Two Helices on a Replication Protein: What Shapes the Interface

The target is a replication initiation protein from Enterobacteriaceae, possibly just one domain of it. Proteins of this family start the copying of plasmid DNA. The binder is a 66-residue minibinder that lays two helices against the target. Every structure and every outcome below is computed from models of the two proteins together; nothing here is measured in a laboratory.

Target sequence: MSDLIAYKSNALIEASYKLTLQEQRFLLVCISRLKSREDSPSPDEQKTMTITAAEFHDAFPDMGRQHAEARLKEAIDRLWDRSVIIKNEEKREEFRWVQYRAQYFKGEAKVDITFSDAIMPYLT

Starting design: SRRAEIARRLRRAFHSLYIRQSANVTAQARRTGSRRLLRLARKLRRNYRRESRYFRRNGIRFRLAQ

This is the structural model for those sequences.
């Protein structure tokens, strides 16, 4: 049991190392939202959130305010395409970082994201 | 302040993603003798150093567990 959990953690770490800078920063913002809810968890929500460009910029002000929306949308678009692969002697498993996303039209500078059930234990 | 709260949240997230995992991988490498896990632990430490410089520039400091 603990060896399997440690093995999955190592695969997640290797996958997170391959992320671009903006994907890593986006992931950090998402994790910071999850961690802030740990003390007062809502039953509906632990893995689902809305991230705004303003929030992303507040976390990483070096990016410039005018670029935050593009960086945010780029990060979730790239993360959407990524999977984590775990292989052992019995099987090869593959699961996504993200199981749901919403991208908004009409100039709204936000994205909705739901992390996969498989990845949530490693983000908390 | 808002910036101080953002810094606390990011510090916790960074610790979870990089610092805790580096310690776990290092302990696992020592237990198993795995060179692959040792290389992974070194990569995580490099990422920690790179990102901590960025966060320190923005007034955010990280503390290793223990």
């Amino acid at each position: 049991m603990s060896d399997l959990i440690a093995y999955k953690s190592n695969a997640l770490i290797e996958a997170s190392y391959k992320l671009t800078l903006q994907e890593q920063r986006f992931l950090l913002v998402c994790i910071s939202r999850l961690k802030s809810r740990e003390d007062s968890p809502s039953p509906d929500e632990q893995k689902t959130m809305t991230i705004t460009a303003a929030e992303f910029h507040d976390a990483f002000p070096d990016m410039g305010r005018q670029h935050a929306e593009a960086r945010l949308k780029e990060a979730i678009d790239r993360l959407w395409d990524r999977s984590v692969i775990i292989k052992n002697e019995e099987k090869r498993e593959e699961f996504r970082w993200v199981q749901y996303r919403a991208q908004y039209f009409k100039g709204e500078a936000k994205v909705d994201i739901t992390f996969s059930d498989a990845i949530m234990p490693y983000l908390t | 302040s808002r910036r101080a709260e953002i810094a606390r949240r990011l510090r916790r997230a960074f610790h979870s993603l990089y610092i805790r995992q580096s310690a776990n991988v290092t302990a696992q490498a020592r237990r198993t003798g795995s060179r692959r896990l040792l290389r992974l632990a070194r990569k995580l430490r490099r990422n920690y150093r790179r990102e901590s410089r960025y966060f320190r520039r923005n007034g955010i400091r990280f503390r290793l567990a223990q």

In the starting design, the binder's first helix runs along a largely hydrophobic strip of the target. Its L10, A13, F14 and L17 meet the target's L28, with A59, F60, L27 and I31 close by. Near the start of that helix, the binder's R2 forms a salt bridge with the target's D58. The second helix covers a neighbouring area: the binder's L40 and L44 rest against the target's I13, R36 pairs with the target's E14, and F55 touches the target's L28 and F60. So the interface has a greasy middle with charged and polar contacts around it.

The first design carries F14L/L17F, two mutations on the binder's first helix. The modelled interface improves, and both are carried forward. L14 keeps the contact with the target's L28 that F14 had. The old L17 touches the target's L27, L28 and I31; F17 keeps all three and adds S16, Q24 and Y122. The binder also shifts and gives up R2's salt bridge with the target's D58. The larger hydrophobic side chain at 17 probably helps by covering more of the target, though the two mutations are not tested apart.

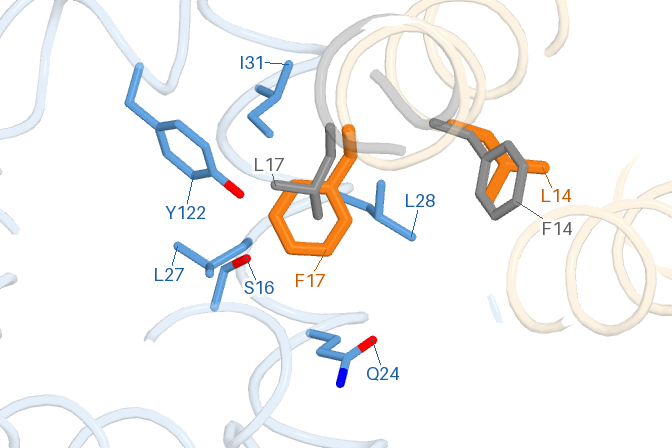
F14L and L17F beside the target's S16, Q24, L27, L28, I31 and Y122, with old side chains in gray, new ones in orange and target residues in blue. The close-ups each come from a single predicted structure, whose polar contacts are dashed; the text counts only contacts that most of the models share.

F55Y/F62I changes two aromatic residues towards the binder's far end. The modelled interface deteriorates sharply, so the best design so far stays as it is. Before the change, F55 lies against the target's F60 and F62 against the target's D58. Afterwards the model cannot place the binder reliably, so there are no new contacts to compare. Tyrosine adds a polar group where F55 meets another aromatic ring, which may be unwelcome, but the share of each mutation is unknown.

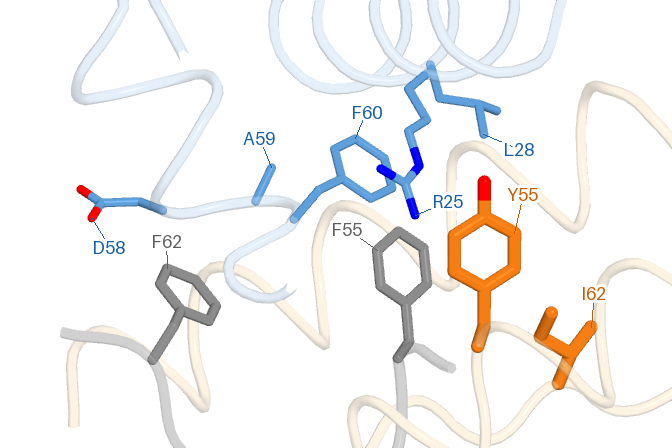
F55Y and F62I near the target's R25, L28, D58, A59 and F60.

F17W/N58R puts a still larger aromatic residue at 17 and a positive charge at 58. The modelled interface deteriorates, and neither mutation is kept. W17 touches the target's L12, I13, I31 and L123, but loses S16, Q24, L27, L28 and Y122. R58 does well on paper: it keeps N58's contact with the target's P61, adds A59, and hydrogen-bonds to the backbone of D58 and A59. Those gains don't rescue the design. Tryptophan's extra size may simply fit less well than phenylalanine here.

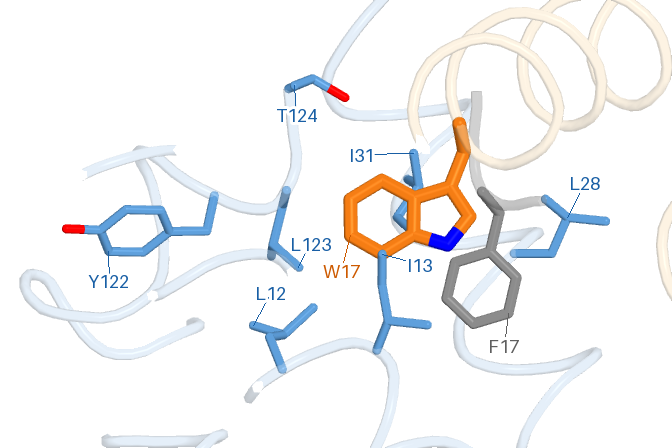
F17W near the target's L12, I13, L28, I31, Y122, L123 and T124.

Q21P/L44S swaps a polar residue for proline on the first helix and a hydrophobic one for serine on the second. The modelled interface improves greatly, and the best design so far now includes both. Q21 touches only the target's I13, while P21 also reaches S9 and L12. S44 still touches I13, as L44 did. Nearby, the binder's F17 gains contacts with the target's L12 and W97. Proline's nonpolar surface plausibly suits L12 and I13 better than glutamine does, but the pair arrives together and the credit cannot be divided.

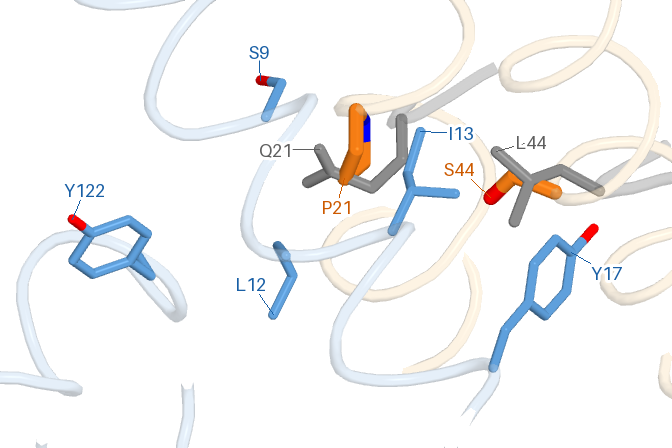
Q21P and L44S near the target's S9, L12, I13, Y17 and Y122.

V25L/Y54H alters one residue on each helix. The modelled interface deteriorates severely, and the best design so far is unchanged. L25 keeps V25's contacts with the target's S9 and I13 but loses N10. The change at 54 is larger. Y54 lies against the target's R25, F60, P61 and D62 and hydrogen-bonds to D62, through both its side chain and its backbone. H54 has none of this and touches only L21. Losing that whole cluster is a likely part of the decline.

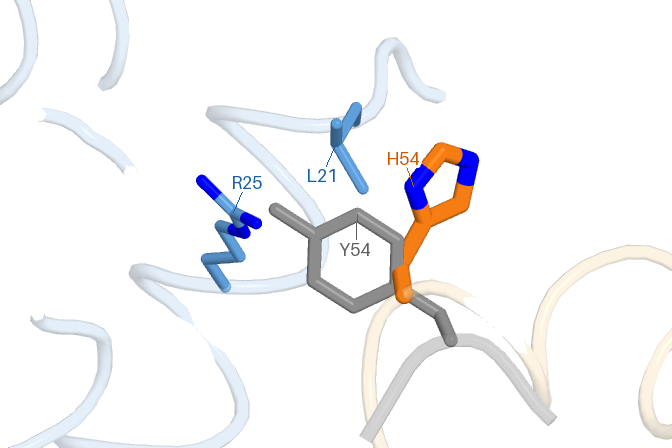
Y54H near the target's L21 and R25, with the old binder laid onto the new pose.

F17Y/Y54W exchanges one aromatic residue for another at both positions. The modelled interface deteriorates, and F17 and Y54 stay. Y17 keeps the target's S16, L27, L28, I31 and W97 but loses L12 and Q24. W54 holds on to R25 alone, without the hydrogen bonds to D62. The binder shifts too, and its R9 and R20 find new hydrogen bonds to the target's backbone, at L34 and P121. Being aromatic is evidently not enough at 54; tyrosine's polar group probably matters as well.

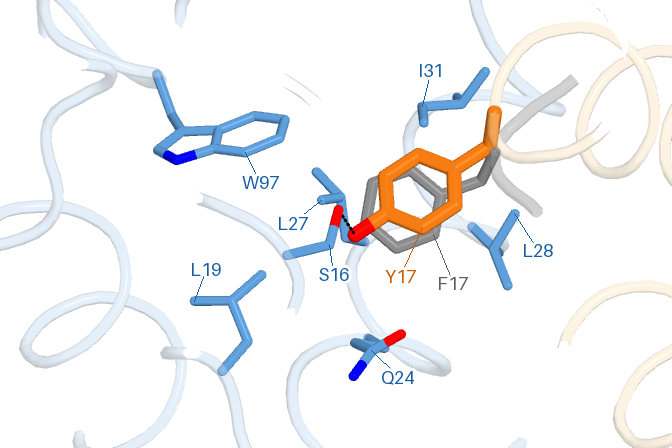
F17Y near the target's S16, L19, Q24, L27, L28, I31 and W97.

R2P/Y54L removes a charge near the start of the binder and an aromatic ring near its end. The modelled interface deteriorates severely, and the design is set aside. R2 makes only slight contact with the target's D58 by this stage, and P2 makes none that lasts. L54 touches the target's L21 and loses R25, F60, P61 and D62. The binder's R36 also loses its salt bridge with the target's E14. Leucine cannot replace tyrosine's side-chain hydrogen bond, a plausible reason for some of the drop.

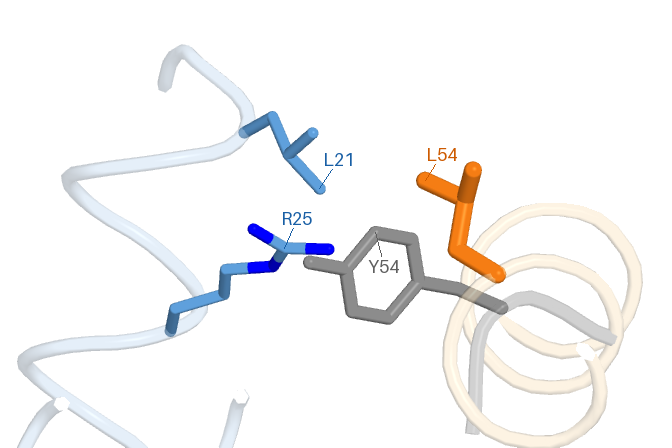
Y54L near the target's L21 and R25, with the old binder laid onto the new pose.

L10H/E51R makes a hydrophobic residue polar and reverses a charge. The modelled interface deteriorates severely, and the best design so far stands. H10 still touches the target's A59, just as L10 does. E51, however, forms a salt bridge with the target's R25, and R51 cannot; it lies against L21 and Q24 instead. Swapping an attraction to R25 for a positive charge nearby probably hurts, although L10H may contribute.

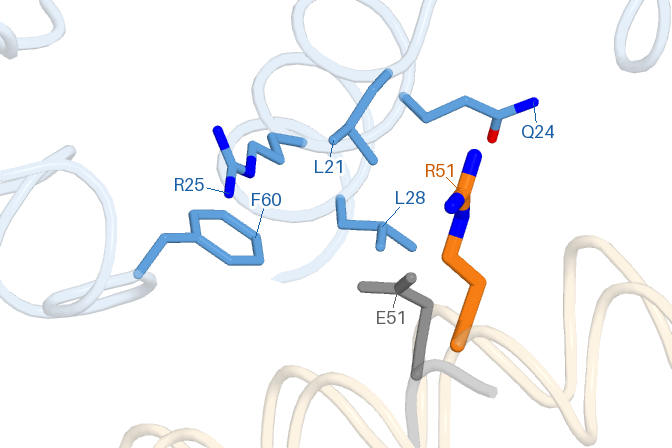
E51R near the target's L21, Q24, R25, L28 and F60.

R9F/F17R trades a charged residue for an aromatic one, and the reverse eight residues along. The modelled interface deteriorates severely, and neither mutation is carried forward. R9 touches the target's S32 and sits close to R33, a like charge. F17 meets the target's L12, S16, Q24, L27, L28, I31 and W97. With both changed, the model no longer gives a dependable placement. A charged arginine is an unlikely match for so many hydrophobic neighbours at 17, but R9F is not tested by itself.

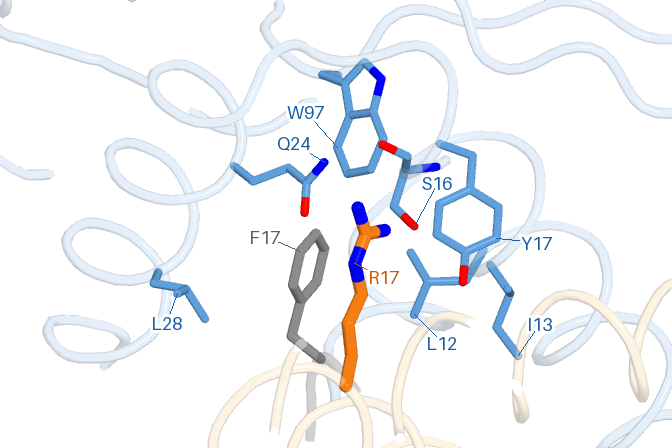
F17R near the target's L12, I13, S16, Y17, Q24, L28 and W97, with the variant laid onto the earlier design's pose.

A13H/L40V enlarges a small residue on the first helix and trims a larger one on the second. The modelled interface deteriorates severely, and A13 and L40 remain. A13 sits against the target's L28, I31 and S32, while L40 touches N10, I13 and E14. Once again the binder's placement becomes unreliable, so the new contacts cannot be read. Histidine is bulkier and more polar than alanine, and may not suit the space beside L28 and I31.

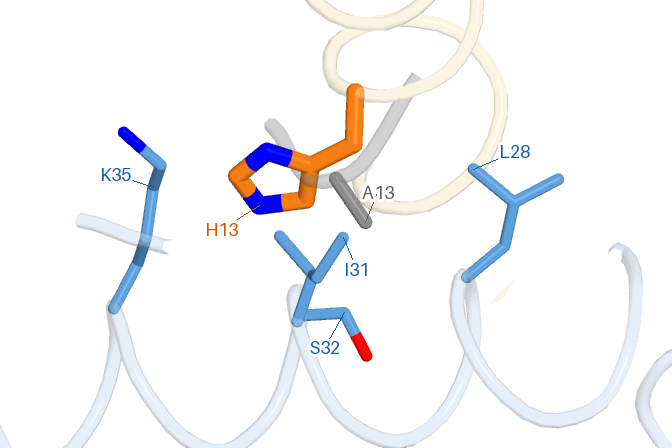
A13H near the target's L28, I31, S32 and K35.

L14M/S16A makes two modest changes on the first helix. The modelled interface is essentially unchanged, so the best design so far keeps L14 and S16. M14 touches the target's L28 exactly as L14 does. Residue 16 makes only slight contact with the target either way. The binder's F17 loses its contact with the target's L12, with no clear penalty. Methionine and leucine are both hydrophobic, which fits the even result.

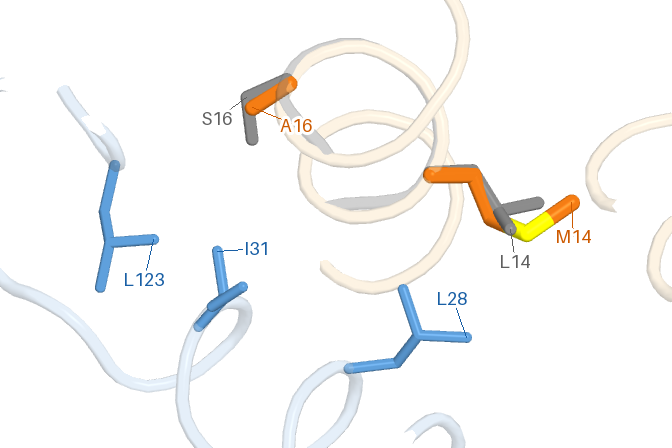
S16A and L14M near the target's L28, I31 and L123.

V25S/N47L makes one position polar and another hydrophobic. The modelled interface deteriorates, and both mutations are dropped. V25 touches the target's S9, N10 and I13; S25 has only a hydrogen bond to N10. L47 gains a contact with the target's Y17, where N47 has just a slight one with Q24. Meanwhile the binder's F17 loses the target's Q24 and L27. Serine is probably too small and polar to replace valine beside I13.

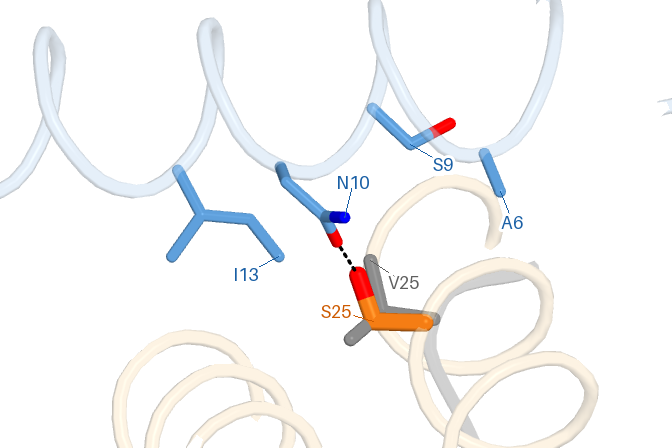
V25S near the target's A6, S9, N10 and I13.

L14E/Y54M puts a negative charge on the first helix and a flexible hydrophobic residue at 54. The modelled interface deteriorates severely, and the best design so far holds. E14 barely reaches the target's L28, which L14 covers. M54 keeps no steady contact, so the cluster at R25, F60, P61 and D62 is lost again. The binder's E51 also loses its contact with the target's R25. A charge facing L28 is probably unfavourable, but either mutation could account for much of the decline.

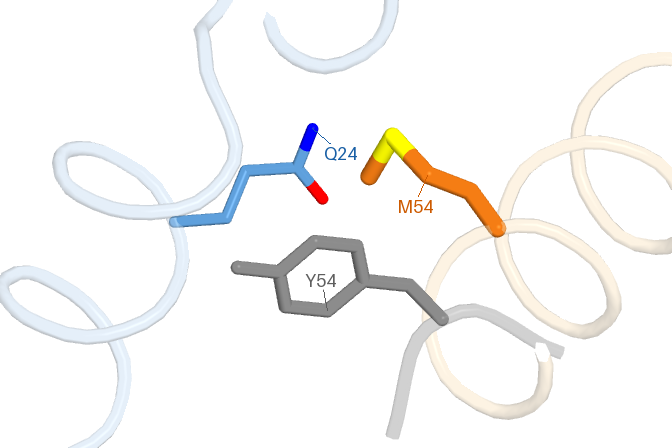
Y54M near the target's Q24, with the old binder laid onto the new pose.

Y18L/R36V replaces two residues that make polar contacts with hydrophobic ones. The modelled interface deteriorates, and neither is adopted. Y18 hydrogen-bonds to the target's Q24 and touches L28; L18 has no steady contact. R36 forms a salt bridge with the target's E14, and V36 leaves that charge unpaired by this residue. Losing both polar partners probably costs more than the small gains of the binder's I6 and L10 against the target's A59, L28 and V29.

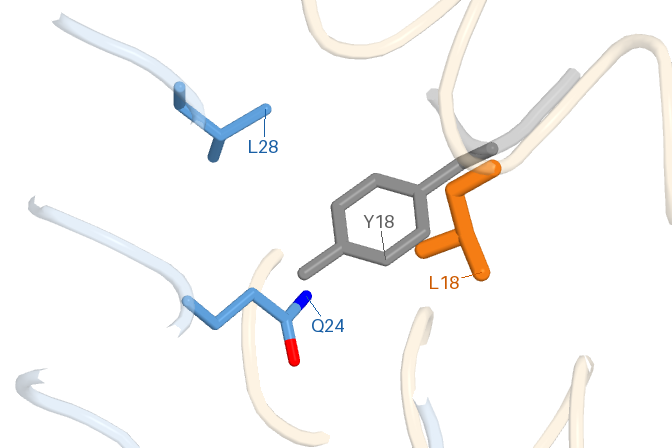
Y18L near the target's Q24 and L28.

S22Y/L40Y places a tyrosine on each helix. The modelled interface deteriorates severely, and the best design so far does not change. Y22 makes the same slight contact with the target's I13 as S22. Y40 loses N10 but keeps I13 and E14, adds Y17, and hydrogen-bonds to E14; its backbone also bonds to Y17. The binder's E51 loses its contact with R25. The contacts don't explain so large a drop, and they show that more hydrogen bonds need not mean a better design.

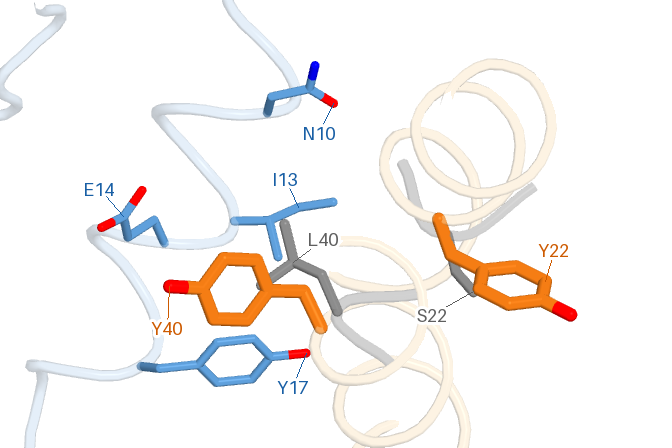
L40Y and S22Y near the target's N10, I13, E14 and Y17.

R2Y/Q28E changes both ends of the first helix. The modelled interface stays about level, so neither mutation is carried forward. Y2 gains a hydrogen bond to the target's D58, which R2 only grazes. E28 keeps Q28's contact with the target's A6 but now sits close to D3, another negative charge. A gain at one end may offset a cost at the other, though this design cannot show it.

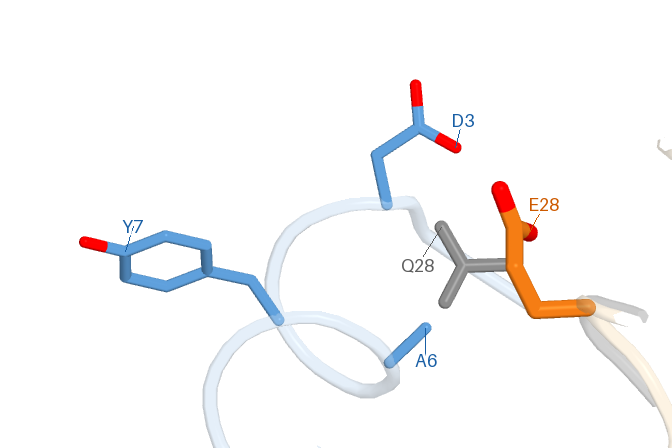
Q28E near the target's D3, A6 and Y7.

R12Y/H15N alters two residues on the first helix that do little at the interface. The modelled interface improves, and the best design so far takes up both. R12 makes only slight contact with the target's L34, while Y12 rests against I31 and K35. Residue 15 has no steady contact before or after. Replacing a positive charge near K35 with an aromatic ring that can also lie on I31 probably helps, although H15N is not separated out.

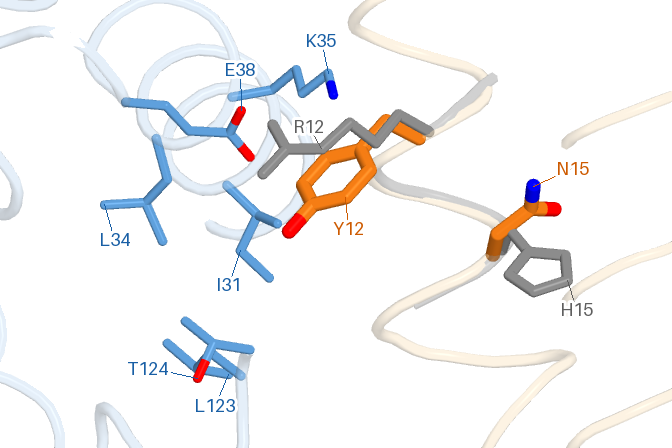
R12Y and H15N near the target's I31, L34, K35, E38, L123 and T124.

S16Q/Y18S lengthens one polar residue and shortens another. The modelled interface deteriorates severely, and both are rejected. Q16 makes only slight contacts, with the target's Y122, L123 and T124. S18 loses Y18's hydrogen bond to Q24 and its contact with L28. The binder's F17 also loses Q24, and L40 loses N10. Serine is probably too short to do tyrosine's work at 18, but S16Q may add to the damage.

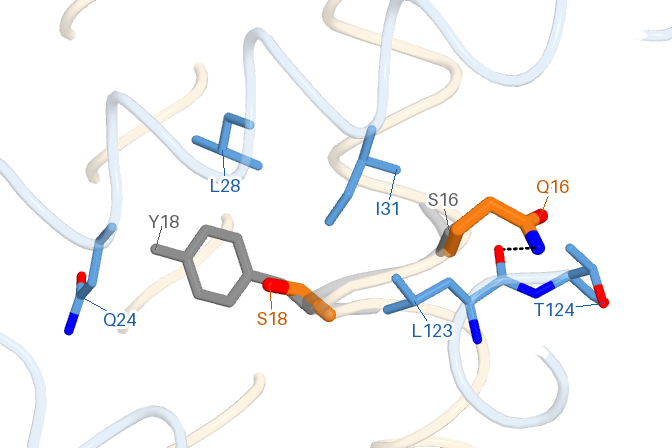
S16Q and Y18S near the target's Q24, L28, I31, L123 and T124.

The overall best is therefore the design that adds R12Y/H15N to F14L/L17F and Q21P/L44S. Its modelled interface is greatly improved over the starting design.

Final design: SRRAEIARRLRYALNSFYIRPSANVTAQARRTGSRRLLRLARKSRRNYRRESRYFRRNGIRFRLAQ

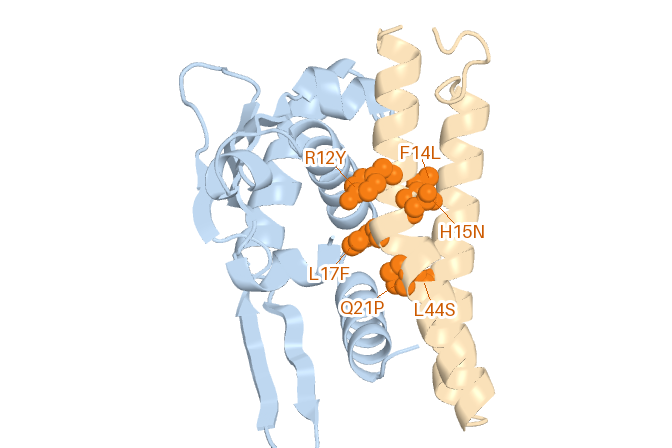
The whole final complex, with the target in pale blue, the binder in pale orange and the side chains that differ from the start as orange spheres.

What does this target want from a binder? The predictions favor a hydrophobic first helix along the target's L12, L27, L28 and I31. Position 17 is its centre, and phenylalanine does best there: designs with tryptophan, tyrosine or arginine all fare worse, each alongside another mutation. Position 14 accepts leucine or methionine, while glutamate appears in a much poorer design. Small A13 and the valine at 25 are worth keeping, as is P21 beside L12 and I13. Y12 adds useful cover over I31 and K35.

Around that core, specific polar partners seem to matter. Y54 is the clearest case: histidine, tryptophan, leucine and methionine all lose most or all of its contacts around R25 and D62, and every design carrying them is worse. Y18 for the target's Q24, E51 for R25 and R36 for E14 also look worth preserving. On the second helix, L40 suits the area around I13 better than valine or tyrosine in the designs tried.

The predictions advise against placing charge on the hydrophobic strip, putting positive charge at 51 beside R25, or trading Y54 for a residue that is merely greasy or aromatic. Positions 2, 16 and 28 appear more forgiving, at least for R2Y, S16A and Q28E. Since mutations come in pairs throughout, these lessons are strongest where several designs agree, as at 17 and 54, and more tentative elsewhere.